The target is an SCP domain-containing protein from Cochliobolus heterostrophus.

Target sequence: MEMKTLTHKRQLELNAMDTVTASKGVMIHKLNPGTFGQVLAPGDTTNFEHVFVGGWLCEKPETPGLDGVCQRESDGWDYRGQTGHAEILMSKDFSEIGCAHSTGIWCCDLA

Starting nanobody, numbered sequentially along the chain: QVQLVESGGGSVQAGGSLRLSCVASGDISSIDVMGWFRQAPGKEREGVAALVVLSGITYYADSVKGRFTVSLDNAKNTVYLQMNSLKPEDTALYYCAAELRGLLAPFSPRLWRYWGQGTQVTVSA

Predicted starting complex, target first:
Amino acid sequence: MEMKTLTHKRQLELNAMDTVTASKGVMIHKLNPGTFGQVLAPGDTTNFEHVFVGGWLCEKPETPGLDGVCQRESDGWDYRGQTGHAEILMSKDFSEIGCAHSTGIWCCDLA
Amino acid sequence: QVQLVESGGGSVQAGGSLRLSCVASGDISSIDVMGWFRQAPGKEREGVAALVVLSGITYYADSVKGRFTVSLDNAKNTVYLQMNSLKPEDTALYYCAAELRGLLAPFSPRLWRYWGQGTQVTVSA
């Protein structure tokens, strides 16, 4: 699997919601019990794919499975040479994910 | 664009204490988190402690919880690791690490961008 399947886990979703609610529109990390990795990005509630794929995965557009989607989804993102969000989301250290949004910030927690 | 320089390592007998320091320089205004890792001979590098810069929230590996404290002096751009009640199994090369922008995995060393050269800690029985 070039793009490892992450299994949705409700506890991670609740952890992510707590993070974005507590930060009140600022990108501030908070790892609750059960969370071992976390990614944050600004974004609209209606545009999760643009954040997840465009903002995070497309830091490494050559990753198998993206199939040129980054030509569209990278629009508006400035990666500044970073690849860490793509790396964490594709890391074999994690198999579970839960995401949430509040006040213009998307958060995904990983375990 | 971020440089990390550790100091404060040394030799100590079991039960003793050491304080490690890590001075950050360069484009440090964009650092979201700082942390400490260690690597003993023949073992994988492992996370020890992490600190979220803006909130001051800290995370610890179970093996050091209650004995080690990570802290930050913003005025000096320095993160510290206070190590108390040291044990021979704490012997390792200790590394300071930092990460930018919206990414945190305190116990996954491959996911941190900036690293110091390390400082040796040796704890004798």

All structures and effects on binding described here were predicted by computer, not measured.

## Round 1: A105I+S108H

In the binder's CDR3, A105 grazed target F36, G37, I88 and F94, while S108 hydrogen-bonded to target D93. With A105I+S108H, predicted affinity was much lower than for the starting design, which remained the running best. No reliable complex emerged. Both replacements were larger, so either may have crowded the interface.

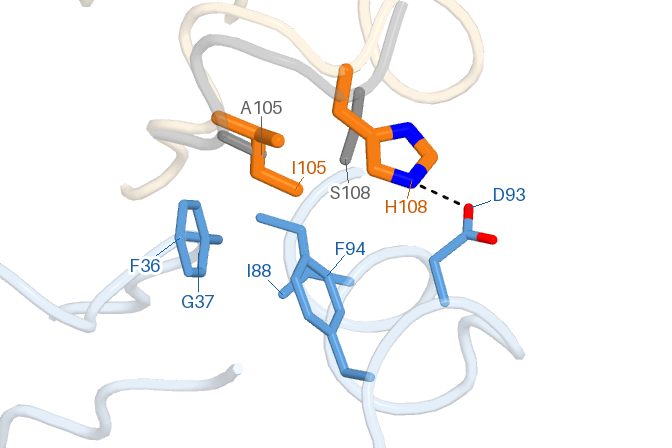
A105I+S108H near target F36, G37, I88, D93 and F94, with old side chains in gray, new ones in orange and target residues in blue. Dashes in these pictures mark polar contacts in a single prediction; the text goes by what most predictions agree on, which may be fewer bonds.

## Round 2: I57W

I57W replaced a CDR2 residue that only brushed target H29 and K30. Predicted affinity was essentially unchanged, and the change was not kept. Tryptophan made the same faint contacts, suggesting that hydrophobic bulk alone offered little here.

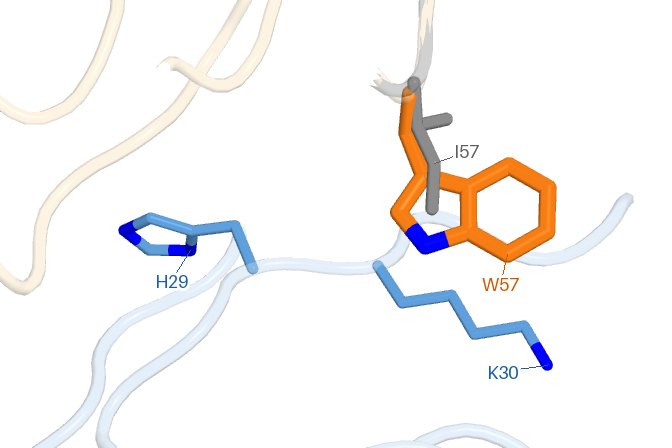
I57W beside target H29 and K30.

## Round 3: R110S

R110 in CDR3 formed a salt bridge with target D93. R110S left predicted affinity about the same and was not adopted. Serine hardly reached D93, so the bridge appeared dispensable. Charge pairs often contribute little when water can solvate both partners instead.

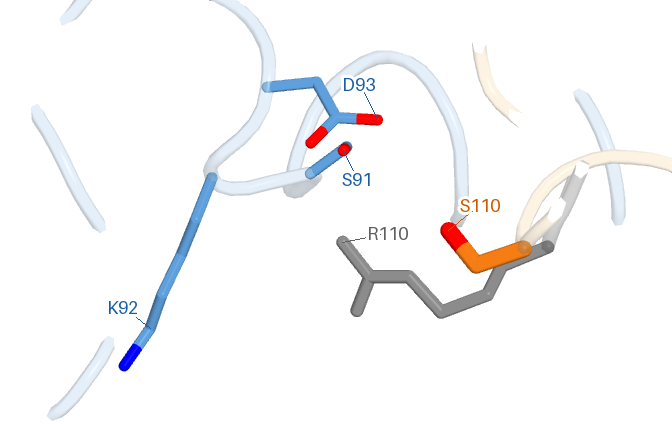
R110S with target S91, K92 and D93.

## Round 4: P106N

P106N removed a CDR3 proline that rested against target L31. Predicted affinity fell far below that of the running best. The model could not place this variant reliably. Proline offers a nonpolar ring and restrains the backbone, and asparagine may have sacrificed both benefits.

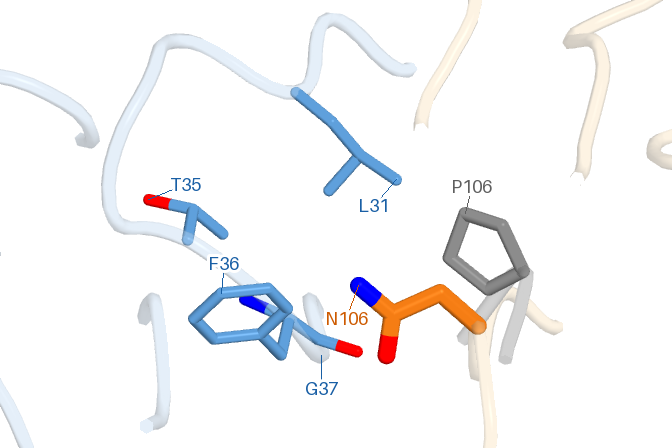
P106N near target L31, T35, F36 and G37.

## Round 5: Y59F+R110L

Y59 in CDR2 lay against target L31 and hydrogen-bonded to its backbone, while R110 paired with target D93. Y59F+R110L gave much lower predicted affinity and was discarded. No dependable binding geometry was found. Since R110S had been tolerated, the missing tyrosine hydroxyl was a plausible cause, although leucine at 110 could have brought its own problem.

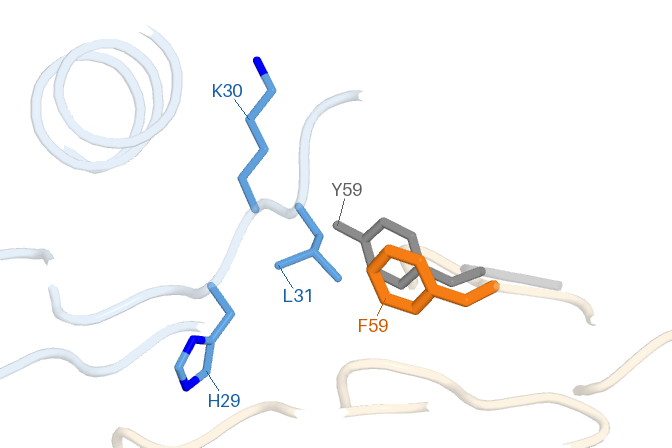
Y59F, one of the two changes, with target H29, K30 and L31.

## Round 6: G102L

G102L added a side chain to a CDR3 glycine whose backbone hydrogen-bonded to target H85 and to the backbone of target L40. Predicted affinity was lower, so glycine stayed. Leucine preserved both bonds and added contacts with target M27 and L40, but binder V52 lost its contact with target H29. Accommodating the side chain may have shifted the surrounding fit.

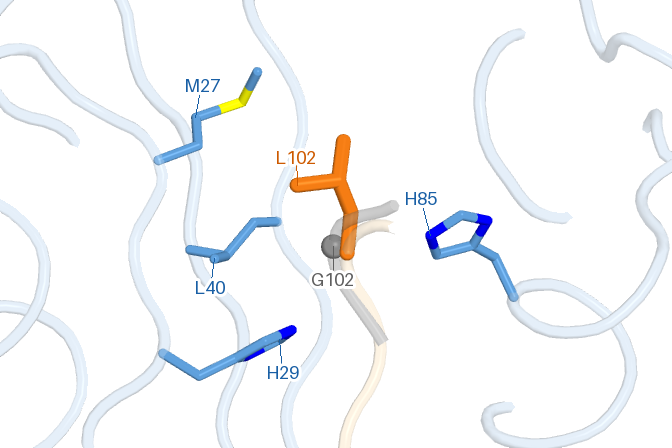
G102L among target M27, H29, L40 and H85.

## Round 7: A105M+R113Y

This round changed A105, lightly touching target F36, G37, I88 and F94, and R113, a CDR3 residue that hydrogen-bonded to the backbone of target G81 and leaned on Q82. For A105M+R113Y, predicted affinity was far lower, and no credible complex was obtained. A larger residue at 105 had again accompanied a steep drop, hinting at limited space, but losing the arginine could also have contributed.

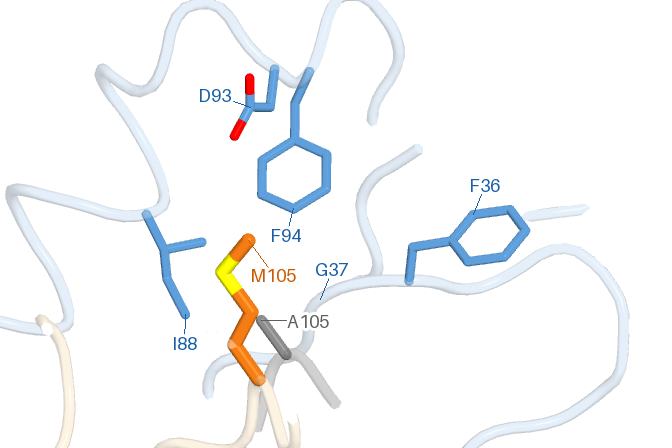
A105M, one of the two changes, near target F36, G37, I88, D93 and F94.

## Round 8: P106V+F107V

P106V+F107V altered CDR3 neighbors, the proline against target L31 and a phenylalanine that skimmed target F36. Predicted affinity dropped sharply, and the pair was set aside. The binder's placement became uncertain. Valine was nonpolar but lacked proline's backbone restraint, a possible explanation that could not be separated from the effect of F107V.

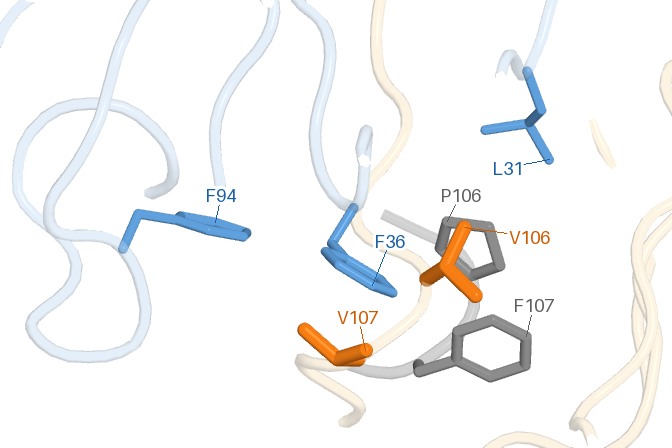
P106V+F107V with target L31, F36 and F94.

## Round 9: P106K

P106K put lysine in place of the proline touching target L31. The result was much lower predicted affinity, with no trustworthy model of the complex. Polar, nonpolar and charged replacements had now all been tried, which suggested that the loop depended on proline's particular shape.

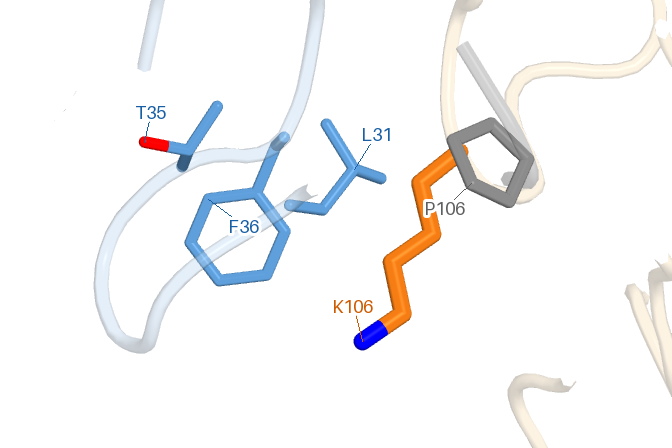
P106K near target L31, T35 and F36.

## Round 10: L104Y

L104 in CDR3 nestled against target H29 and L31 and made a backbone-to-backbone hydrogen bond with Q38, on a target strand. L104Y made predicted affinity much lower and was rejected. No convincing bound arrangement remained. The longer, flat aromatic side chain probably fitted poorly where leucine had sat.

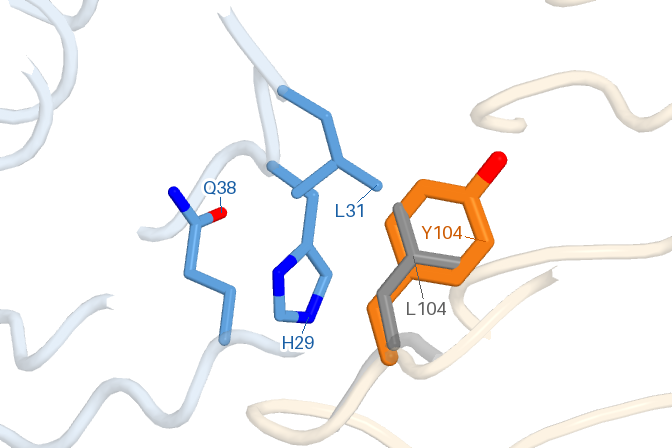
L104Y among target H29, L31 and Q38.

## Round 11: G102I

G102I returned to the glycine whose backbone bonded to target L40 and H85. Predicted affinity was far lower, leaving the starting design as the running best. Unlike leucine, isoleucine yielded no reliable complex. Its branch next to the backbone may have been even harder to accommodate so close to the target.

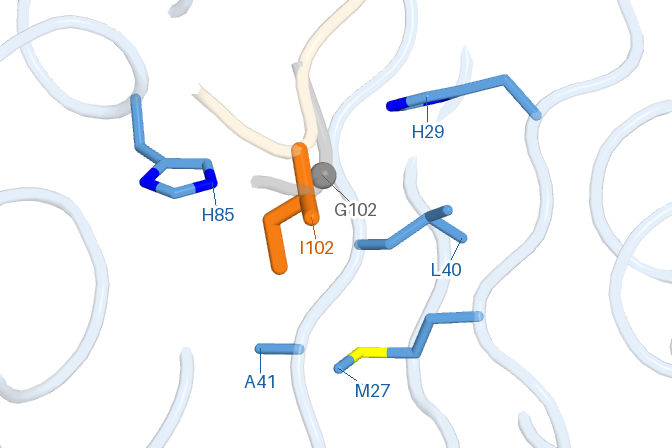
G102I with target M27, H29, L40, A41 and H85.

## Round 12: L103I+L111I

Both CDR3 leucines in L103I+L111I met a target helix. L103 touched G84, H85 and I88, and its backbone hydrogen-bonded to H29 in a target loop. L111 touched target E87 and I88, as well as F94. Predicted affinity was higher, and this design became the running best.

I103 retained the old contacts and added target Q82, while I111 kept E87 and I88 but lost F94. New hydrogen bonds ran from the backbone of binder R101 to target Q82 and from that of binder G102 to target H29. Different branching at the same size may have seated the loop better, though neither change was tested alone.

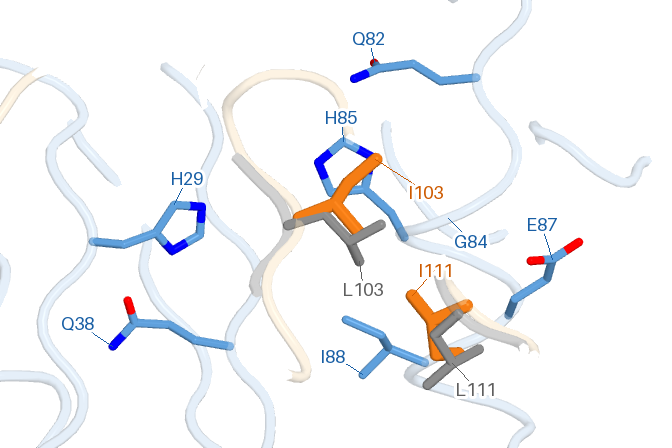
L103I+L111I with target H29, Q38, Q82, G84, H85, E87 and I88.

## Round 13: R113V

In the new running best, R113 still hydrogen-bonded to the backbone of target G81. R113V lowered predicted affinity, so arginine was retained. Valine made no consistent contact with the target, presumably because it lacked both the reach and the hydrogen-bonding groups.

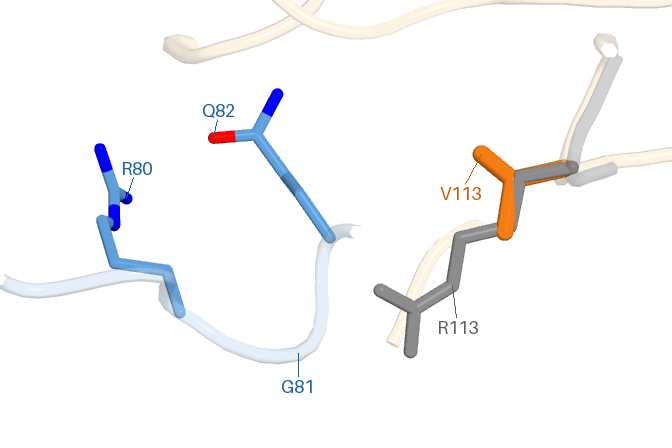
R113V beside target R80, G81 and Q82.

## Round 14: D32W

D32W replaced a CDR1 aspartate in marginal contact with target H29. Predicted affinity came out lower, and the change was dropped. Tryptophan settled against target M27, but the backbone hydrogen bond from binder G102 to target H29 disappeared. The added bulk may have disturbed a more valuable interaction than it created.

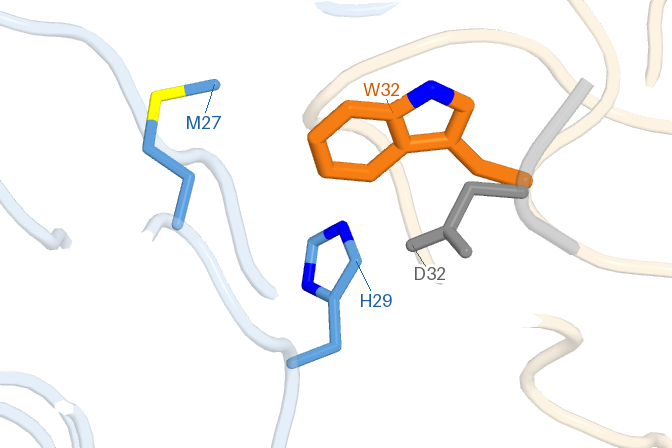
D32W near target M27 and H29.

## Round 15: F107L

By this round, F107 in CDR3 had no persistent target contact. With F107L, predicted affinity was lower than for the running best. Leucine grazed target F36, while binder I103 lost contact with target I88. The phenylalanine may have supported the loop's shape, so that replacing it affected the interface indirectly.

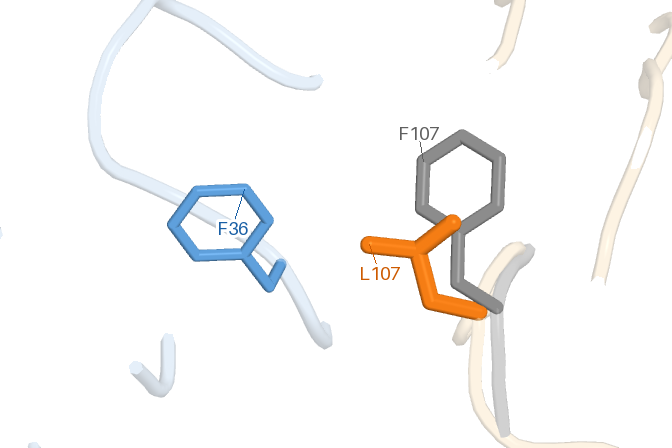
F107L near target F36.

## Round 16: I57R

I57R revisited the CDR2 isoleucine, which now brushed only target H29. Predicted affinity rose, and the change joined L103I+L111I in the running best. Arginine hydrogen-bonded to the backbone of H29 and lay along target K30, despite their shared positive charge. The new bond and packing apparently outweighed any repulsion, supplying interactions that tryptophan had not.

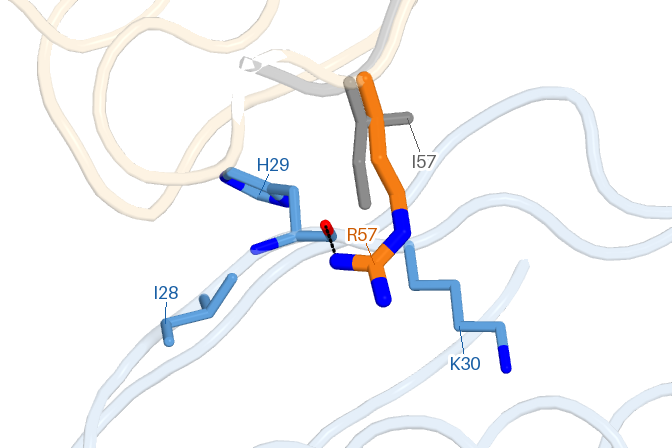
I57R with target I28, H29 and K30.

## Round 17: G102L

G102L was tried on the updated running best, where the glycine backbone bonded to target H29, L40 and H85. This time predicted affinity was much lower, and glycine was kept. Leucine again touched M27 and L40 and preserved the L40 and H85 bonds, but the H29 bond vanished. Binder R101 also lost contact with target M27, and binder I103 with target Q82. A more closely engaged loop may have had more to lose from a side chain here.

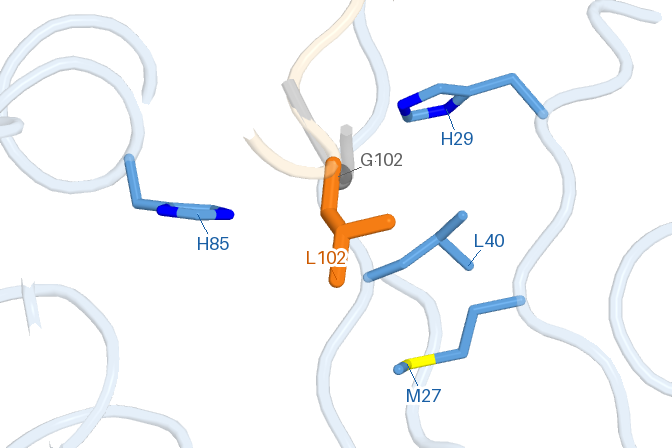
G102L among target M27, H29, L40 and H85.

## Round 18: L100Y

L100 in CDR3 rested on target Q82. L100Y gave higher predicted affinity and was carried forward into the running best. Tyrosine also rested on Q82, while binder I103 ceased to touch that residue. An aromatic face can suit a glutamine's flat amide, but the contacts did not clearly explain the gain.

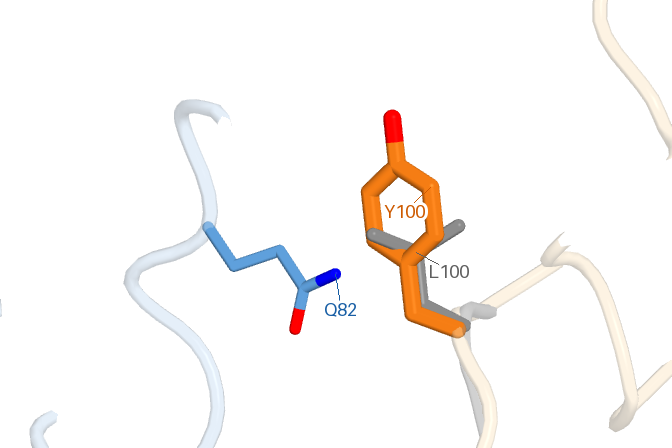
L100Y beside target Q82.

## Round 19: S30P+Y59F

S30 in CDR1 hydrogen-bonded to target R80, and Y59 both touched target L31 and bonded to its backbone. Predicted affinity for S30P+Y59F was far lower, so the running best stood. P30 and F59 still touched R80 and L31, respectively, but without hydrogen bonds. Binder R57 also lost its bond to target H29, and binder I103 its contact with target I88. Removing the two hydroxyls probably loosened the interface, although their separate effects remained unknown.

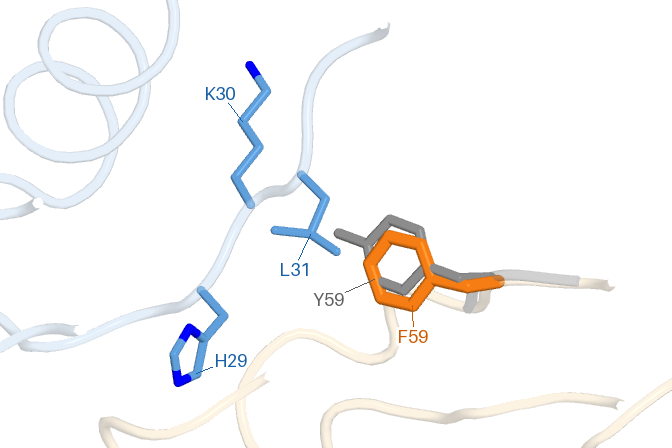
Y59F, one of the two changes, with target H29, K30 and L31.

## The final design

The best design overall carried I57R+L100Y+L103I+L111I. Its predicted affinity was much higher than that of the starting nanobody, and its interface was modelled with confidence.

Final sequence: QVQLVESGGGSVQAGGSLRLSCVASGDISSIDVMGWFRQAPGKEREGVAALVVLSGRTYYADSVKGRFTVSLDNAKNTVYLQMNSLKPEDTALYYCAAEYRGILAPFSPRIWRYWGQGTQVTVSA

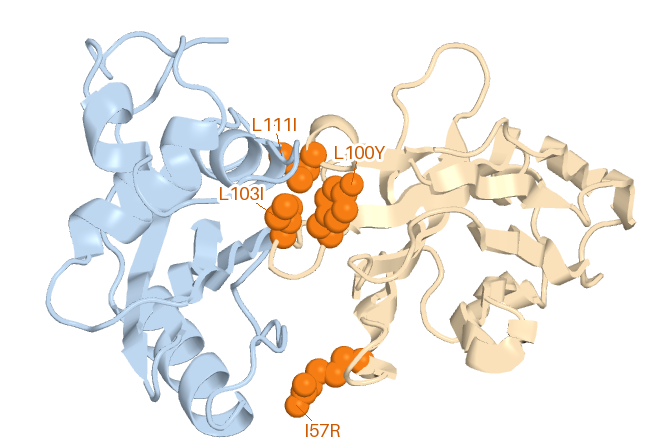
The final complex, with the target in pale blue, the binder in pale orange and side chains that differ from the start as orange spheres.

## What this target wants from a binder

The predictions favored a closely fitted CDR3, with binder positions 102 to 104 making backbone hydrogen bonds to target H29, Q38, L40 and H85. They favored glycine at 102, leucine at 104 and proline at 106, the latter two against target L31. Isoleucines at 103 and 111, tested together, suited the target helix around I88. Tyrosine was preferred at 100, beside target Q82, and phenylalanine at 107, probably as loop support.

Around this core, the predictions favored side chains able to hydrogen-bond to the target's backbone: binder R57 to H29, R113 to G81 and, less certainly, Y59 to L31. Binder A105, S30 and S108 seemed safest left alone, though they were only changed in pairs, whereas the salt bridge from binder R110 appeared optional.

The predictions argued against adding bulk at binder positions 32, 102 and 104, replacing P106, or trading hydrogen bonds to the target's backbone for extra nonpolar contact.